# Minibinder mutations against a Chloroflexota SRPBCC domain-containing protein

The starting design was a 70-residue minibinder that lay against a largely hydrophobic surface of an SRPBCC domain-containing protein from Chloroflexota. All structures and binding outcomes here came from computation, not experiment.

Target, possibly one domain of the protein: MLREGASMKELRTEIEIQATPDKVWQVLTSLDKYPEWNPFIHHAVGKAKVGEKVDITFKSGSKEMTLHCTVVKVEPNKELRWKYHIALPILFSGEHSFIIEQVEGNKIRFIDREIFNGLLVSSQARDIDTNSKQGFEAMDKALKIQAELN

Starting design: QDVFSAFFFDMDDDELIAIIERLAKGGNDDILYFLLNVDDEDDYHDDEEEKAFLKRVKRLIRKVLRRRRQ

The two are predicted to dock like this:
Amino acid sequence: MLREGASMKELRTEIEIQATPDKVWQVLTSLDKYPEWNPFIHHAVGKAKVGEKVDITFKSGSKEMTLHCTVVKVEPNKELRWKYHIALPILFSGEHSFIIEQVEGNKIRFIDREIFNGLLVSSQARDIDTNSKQGFEAMDKALKIQAELN
Amino acid sequence: QDVFSAFFFDMDDDELIAIIERLAKGGNDDILYFLLNVDDEDDYHDDEEEKAFLKRVKRLIRKVLRRRRQ
């Protein structure tokens, strides 16, 4: 099925973090601690285990919005991935990957990547490239700060 | 003014109609009828904004299909 080519969009941001993969992974997967450091995802409720539900709450202006995600990949120290949809999957869905690539022993590249799919994705493209990108970058920077703490 | 644009609930009717008309012109009537017949909301999250949006999309689909019959 069927509509993926014309209605697909990628958002990708990267940041270098001076920490071990394990330290970054620990911060990334401690979902209950997100309110303490994450300026984009204010709450993450659930478990980082394949098949589990995670409810992600983020700010949208004066309102908080919740995405109901399902974890689809957990590769320790390498990748956490979840997916969601809004209204119906055919209208708008997202698959968000958090990827850790080791560059040196105490340095990693963190890749924050989402693939959007659906009939309404192209109408949201400018907002994804501006507002969503800014949110990703804010989270990336905050993760860097958090992971680099001793 | 906020990240409501990350959710498409605030798209105006003309934007939605343009998408619906493109689907109809492209021979995607099966998608339009699927959307009209969505009564099971297992994939909804009982969100009132999602429900209202889907009702609005259905209304606009019916409007486009009626115009194309004439």

The binder's N-terminal loop laid Phe4, Phe7, Phe8 and Phe9 across a target patch including Met65 and Ile86. Binder Val38, Tyr44 and Leu54 met target Leu88, while Leu23 and Phe53 reached target Leu119 and Leu120, respectively. Each variant was compared with its parent, the best design at that point.

## p.Ile19Met and p.Glu50Asp

Predicted binding, given p.Ile19Met and p.Glu50Asp, dropped sharply, and the complex could not be modelled reliably. In the parent, helix 1's Ile19 grazed target Leu120, and helix 3's Glu50 hydrogen-bonded to the backbone of target Ala87. The shorter aspartate may not reach that far, but without a dependable pose the cause remained open.

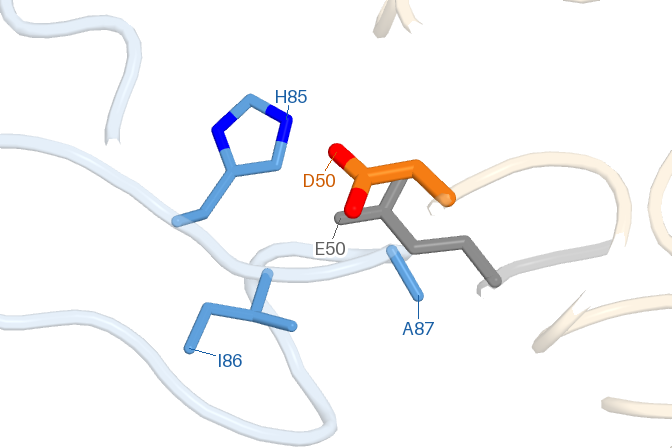
p.Glu50Asp near target His85, Ile86 and Ala87, with the old side chain gray, the new one orange and target residues blue. In every panel, a dashed line is a polar contact in that particular model; a bond that most other predictions lack is treated as absent in the text.

## p.Val3Leu and p.Ser5Tyr

Consider p.Val3Leu with p.Ser5Tyr, which worsened predicted binding. Both N-terminal positions had been peripheral. Leu3 stayed so, whereas Tyr5 nestled among target Phe58, Met65, Leu67 and Ile86 and hydrogen-bonded to target Tyr84 and Glu114. However, the pose shifted and binder Tyr44 lost target Leu88, so the new contacts may have come at a cost elsewhere.

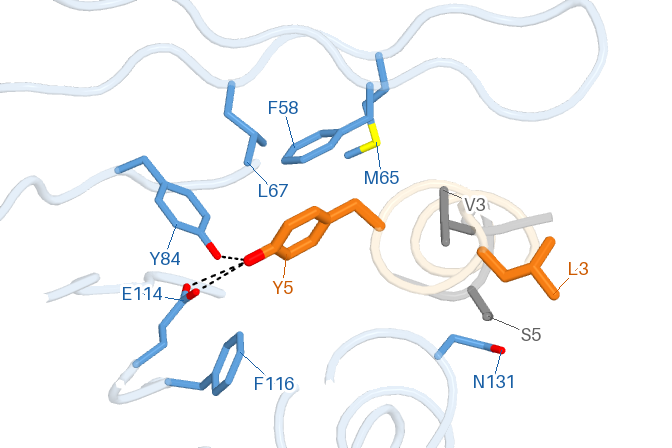
p.Ser5Tyr and p.Val3Leu with target Phe58, Met65, Tyr84 and Glu114, the old binder overlaid on the new pose.

## p.Asp2Asn and p.Leu23Tyr

In the p.Asp2Asn and p.Leu23Tyr variant, the modelled interaction was greatly weakened. Asn2 lost the aspartate's faint contacts. In helix 1, Tyr23 kept target Leu119 and added Gly5, but the binder moved and its His45 left target His68. The larger ring may have forced that movement.

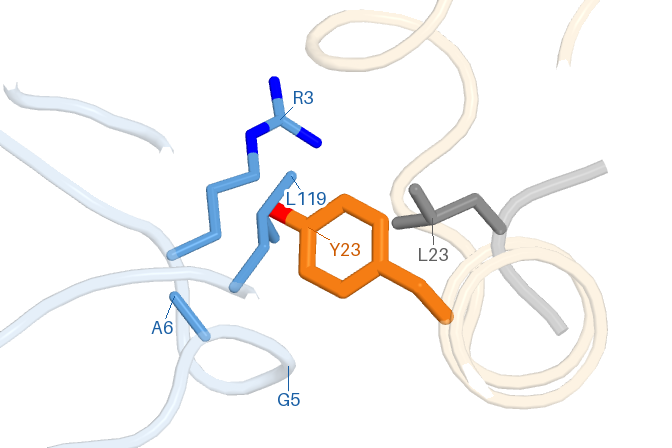
p.Leu23Tyr beside target Arg3, Gly5, Ala6 and Leu119.

## p.Met11Leu and p.Asp46Leu

Together, p.Met11Leu and p.Asp46Leu strengthened the predicted interaction. Leu11 settled against target Ser123, which methionine had only brushed. Leu46 replaced an unengaged loop aspartate and covered target Ala87, plausibly suiting that nonpolar loop better than a charge.

The pose shifted: binder Asp30 gained a salt bridge to target Arg3 and binder Ile19 met target Leu120, while binder His45 and Leu54 left target His68 and Ala87, respectively. Neither mutation could be credited alone, and both were carried forward.

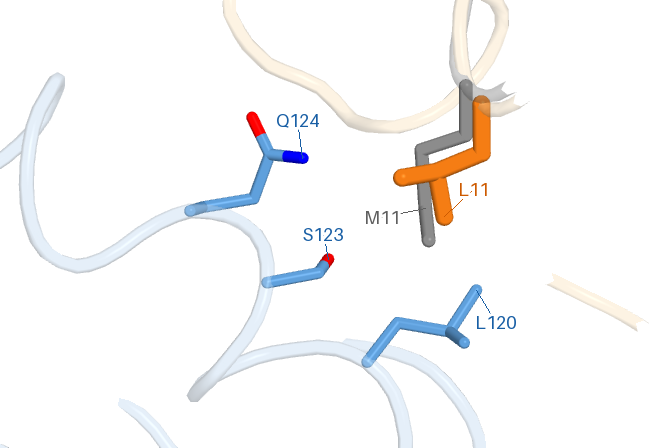
p.Met11Leu beside target Leu120, Ser123 and Gln124.

## p.Ile31Leu and p.Tyr44Thr

Expected binding fell with p.Ile31Leu and p.Tyr44Thr. In helix 2, Leu31 kept target Ile90 but traded Arg3 for Leu119. The Tyr44 ring had covered target Leu88 and Pro89; threonine made no lasting contact, probably being too small to span that loop.

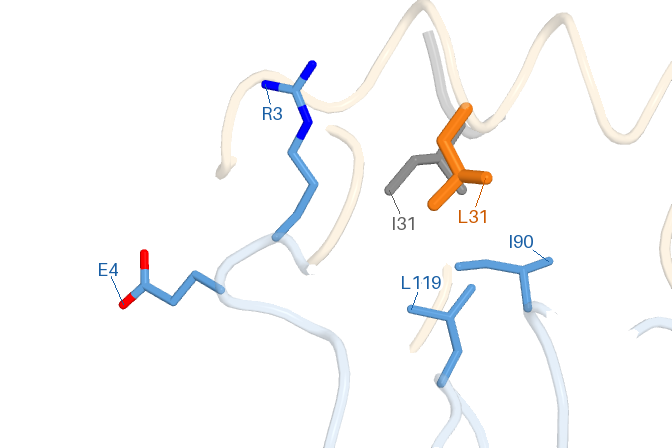
p.Ile31Leu among target Arg3, Ile90 and Leu119.

## p.Leu23Tyr and p.Asn28Gln

The pairing of p.Leu23Tyr with p.Asn28Gln worsened computed binding. Tyr23 retained target Leu119, moved from Gly5 to Ala6 and hydrogen-bonded to the target's Ser7 backbone. Gln28 lost asparagine's slight touch on target Glu4. The pose shifted again, separating binder Asp30 from target Arg3 and binder Phe7 from target Phe58, which suggested that tyrosine fitted here only by displacing the binder.

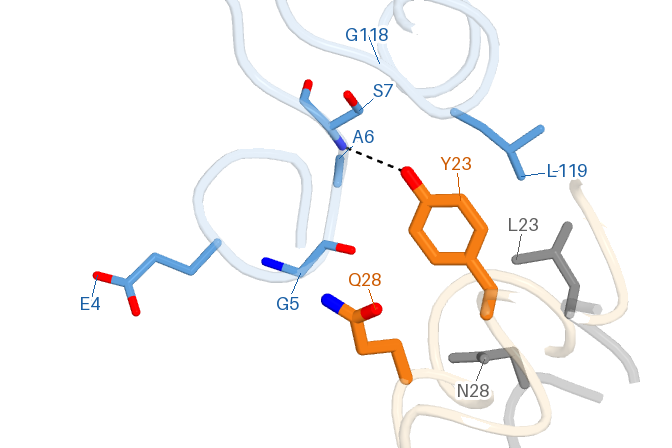
p.Leu23Tyr and p.Asn28Gln near target Glu4, Ala6, Ser7 and Leu119.

## p.Asp30Asn and p.Glu50Pro

In the p.Asp30Asn and p.Glu50Pro variant, the predicted interaction was weakened. Neutral Asn30 gave up the salt bridge to target Arg3. Pro50 still touched target Ala87 but could not hydrogen-bond to its backbone. In the shifted pose, binder Asp47 bonded to target His68 and binder Glu49 paired with target Lys63, apparently without making up the loss.

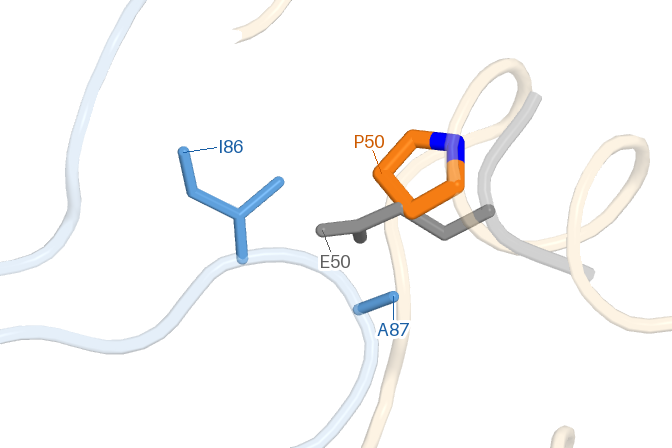
p.Glu50Pro next to target Ile86 and Ala87.

## p.Asp30Arg and p.Ile31Leu

The thing to know about p.Asp30Arg with p.Ile31Leu is that it weakened modelled binding. Arg30 put a positive charge where aspartate had paired with target Arg3, and found no partner. Leu31 again exchanged target Arg3 for Leu119. Both helix 2 positions thus let go of the same arginine, a likely reason for the decline.

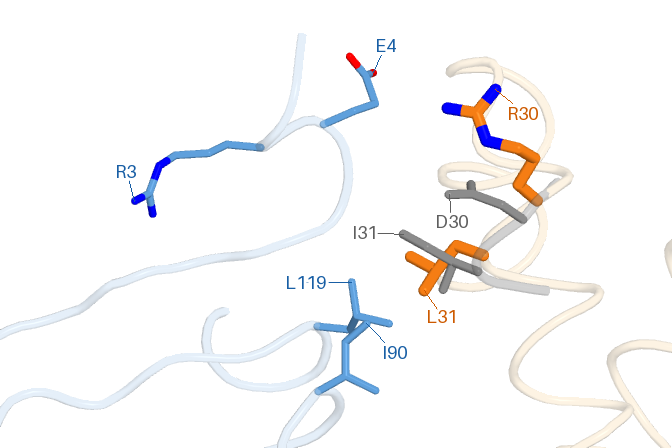
p.Ile31Leu and p.Asp30Arg near target Arg3, Ile90 and Leu119.

## p.Phe7Tyr and p.Tyr44Ser

Predicted binding, given p.Phe7Tyr and p.Tyr44Ser, fell steeply. As the pose shifted, Tyr7 kept target Phe58 and Phe92 and hydrogen-bonded to Ser132 and, through backbone, Gln124, but lost Met65 and Ile86. Ser44, like threonine earlier, abandoned target Leu88 and Pro89. The new polar bonds seemed a poor exchange for hydrophobic cover.

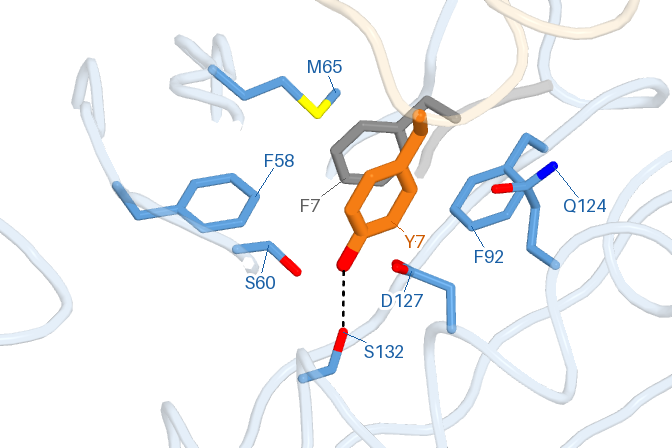
p.Phe7Tyr among target Phe58, Met65, Phe92, Gln124 and Ser132.

## p.Ala6Ser and p.Ile20Phe

Consider p.Ala6Ser with p.Ile20Phe, which improved predicted binding. Ser6 rested against target Met65, where alanine had made no consistent contact. Position 20, in helix 1, engaged the target with neither side chain, so any effect of phenylalanine was presumably indirect. The contacts explained the gain only partly. This variant became the parent.

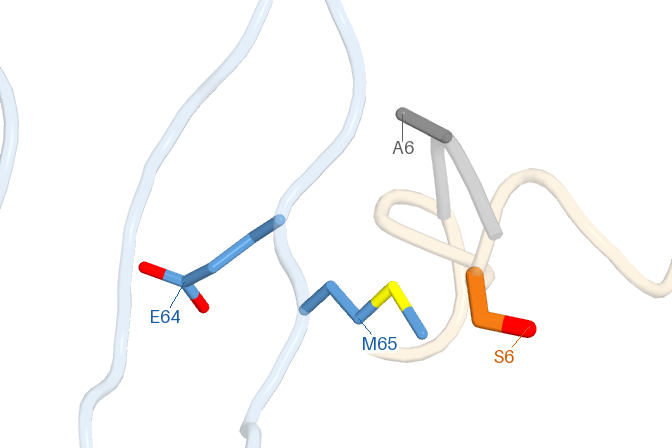
p.Ala6Ser beside target Glu64 and Met65, the old binder overlaid on the new pose.

## p.Ser6Met and p.Phe8Leu

In the p.Ser6Met and p.Phe8Leu variant, the computed interaction was weakened. Met6 only skimmed target Met65 and Ser60. Leu8 kept phenylalanine's partners, target Ile86, Phe92 and Leu120, and added Gln124, while binder Leu16 reached target Leu120. Leucine may have filled this hydrophobic site less fully than a ring.

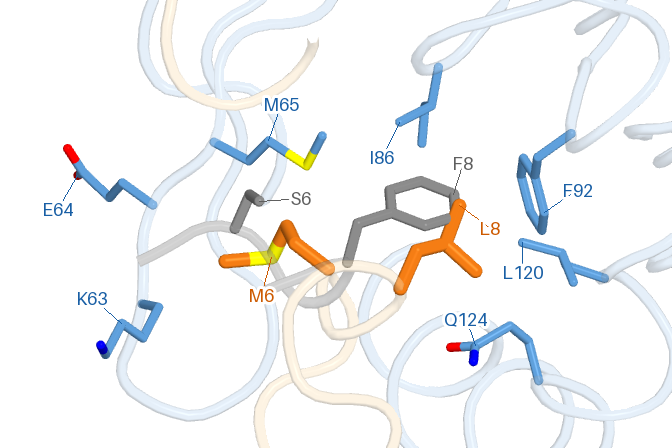
p.Phe8Leu and p.Ser6Met with target Met65, Ile86, Phe92 and Leu120.

## p.Phe7Arg and p.Phe8Leu

Combining p.Phe7Arg and p.Phe8Leu weakened the predicted interaction. Arg7 left target Met65 for a salt bridge with target Asp127, and Leu8 behaved as before. The pose shifted, and binder Asp2 hydrogen-bonded to target Ser60. Polar gains apparently did not offset removing the neighboring aromatic rings.

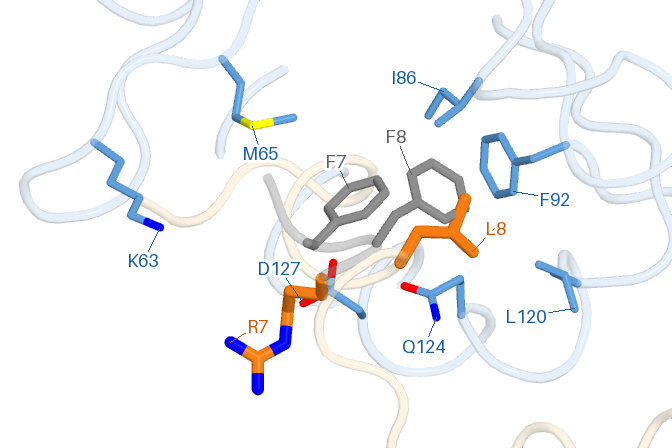
p.Phe8Leu and p.Phe7Arg with target Met65, Ile86, Phe92 and Asp127.

## p.Phe4Met and p.Glu49Arg

Modelled binding dropped with p.Phe4Met and p.Glu49Arg. Met4 lost phenylalanine's light contact with target Glu64, and helix 3's position 49 was unengaged before and after. Binder Leu54 came away from target Leu88, which may have mattered, though neither mutation obviously explained it.

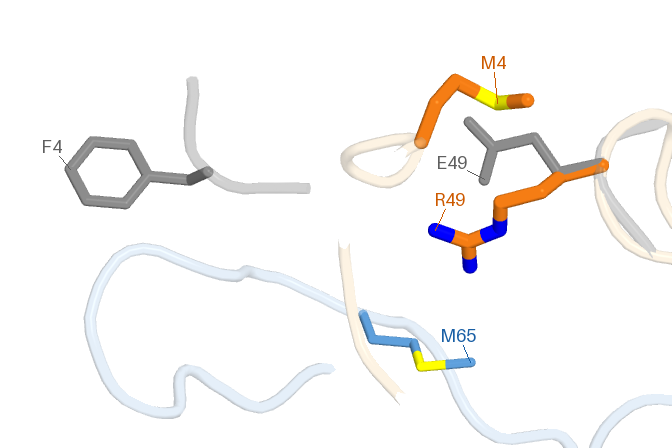
p.Phe4Met and p.Glu49Arg with target Met65, the old binder overlaid on the new pose.

## p.Val3Pro and p.Ser6Met

Introducing p.Val3Pro with p.Ser6Met worsened expected binding. Position 3 remained free of the target, Met6 moved from target Met65 to Ile86, and binder Leu23 picked up target Gly5. Both Met6 variants had loosened the Met65 contact, suggesting that the small serine sat better there.

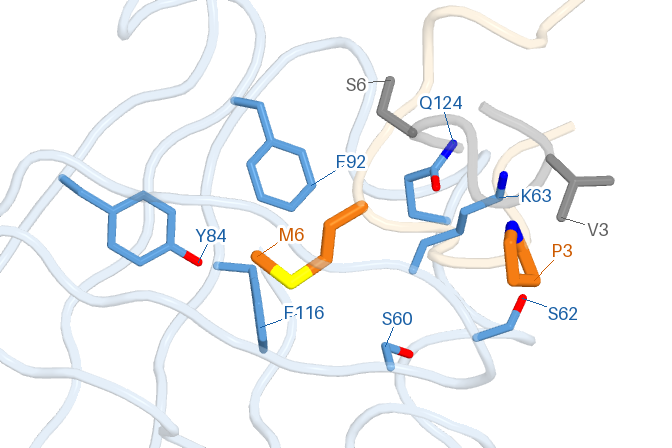
p.Ser6Met and p.Val3Pro with target Ser60, Lys63, Tyr84 and Phe92, the old binder overlaid on the new pose.

## p.Val3Pro and p.Phe4Met

In the p.Val3Pro and p.Phe4Met variant, the predicted interaction was weakened. Pro3 grazed target Met65, Met4 again lost target Glu64, and the pose shifted. Such marginal contacts did not explain the result; the loop's shape may have changed.

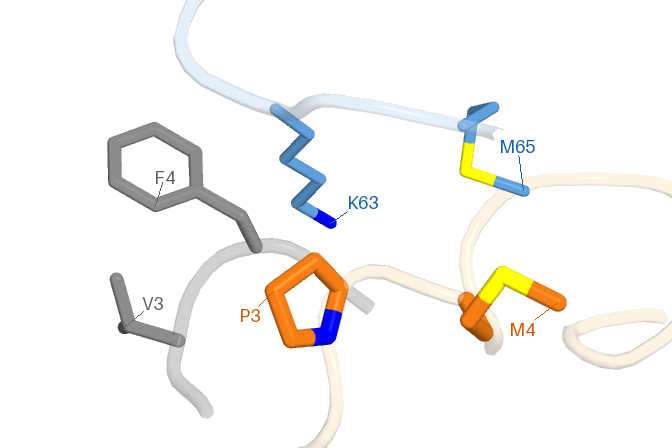
p.Phe4Met and p.Val3Pro with target Lys63 and Met65, the old binder overlaid on the new pose.

## p.Asp10Leu and p.Val38Ile

The thing to know about p.Asp10Leu with p.Val38Ile is that it severely weakened computed binding. In this parent, loop residue Asp10 formed a salt bridge with target Lys63; leucine made no lasting contact. Ile38 met target Leu88 as valine had. The lost charge pair was the likelier cause, although crowding by isoleucine could not be excluded.

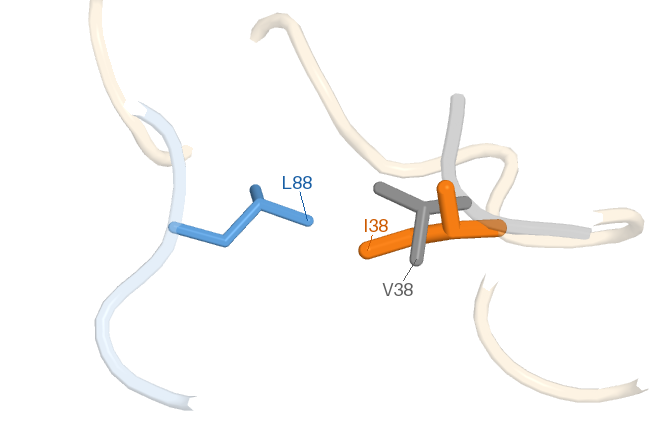
p.Val38Ile against target Leu88.

## p.Ile19Trp and p.Leu54Thr

Predicted binding, given p.Ile19Trp and p.Leu54Thr, plunged, and no trustworthy pose emerged. Ile19 had lain lightly against target Leu119, Leu120 and Ser123, and helix 3's Leu54 against target Leu88. Tryptophan may have crowded the interface or threonine removed hydrophobic support, but both explanations remained tentative.

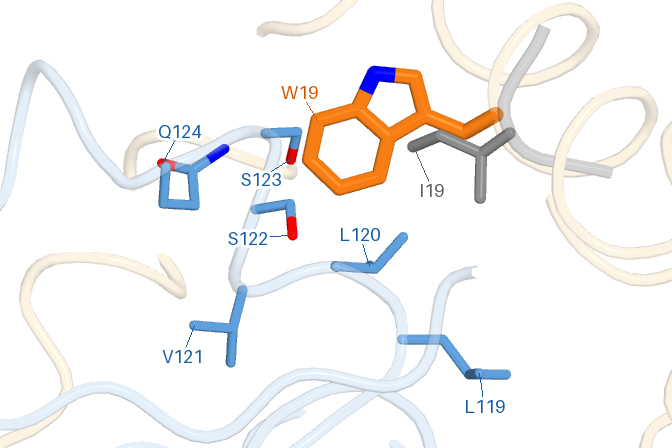
p.Ile19Trp near target Leu119, Leu120 and Ser123, the variant overlaid on the earlier design's pose.

## The final design and what the target favors

The best design carried p.Ala6Ser, p.Met11Leu, p.Ile20Phe and p.Asp46Leu. Its interface was modelled confidently, and it was predicted to bind better than the start.

Final design: QDVFSSFFFDLDDDELIAIFERLAKGGNDDILYFLLNVDDEDDYHLDEEEKAFLKRVKRLIRKVLRRRRQ

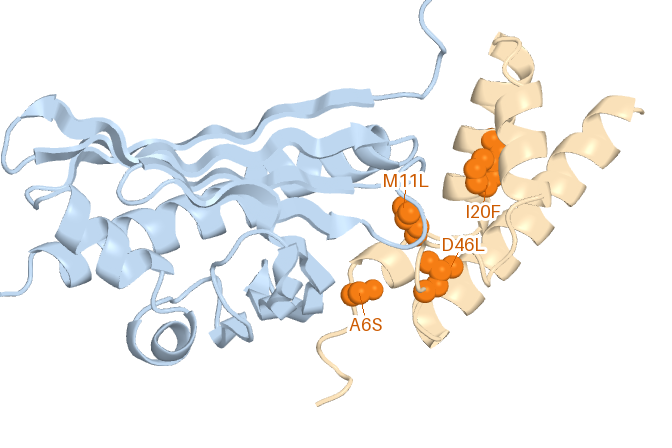
The final complex, with the target pale blue, the binder pale orange and side chains that differ from the start as orange spheres.

The predictions favored hydrophobic cover of the target loop from Ile86 to Phe92, supplied by binder Phe8, Phe34, Leu35, Val38, Tyr44, Leu46 and Leu54. Nearby, small Ser6 and aromatic Phe7 suited target Met65, while binder Leu23, Phe53 and Leu11 met target Leu119, Leu120 and Ser123, respectively. The favored polar anchors were acidic: binder Asp10 for target Lys63, Asp30 beside Ile31 for target Arg3, and Glu50 for the target's Ala87 backbone.

Because mutations came in pairs, individual preferences remained inferences. The predictions argued against removing those acids, shrinking binder Phe8 or Tyr44, making position 7 more polar, or placing tyrosine at 23 or methionine at 4 or 6. Both replacements of binder Ile19 accompanied loss of a reliable pose. Above all, they favored keeping the hydrophobic contacts and charge pairs intact over trading them for new hydrogen bonds.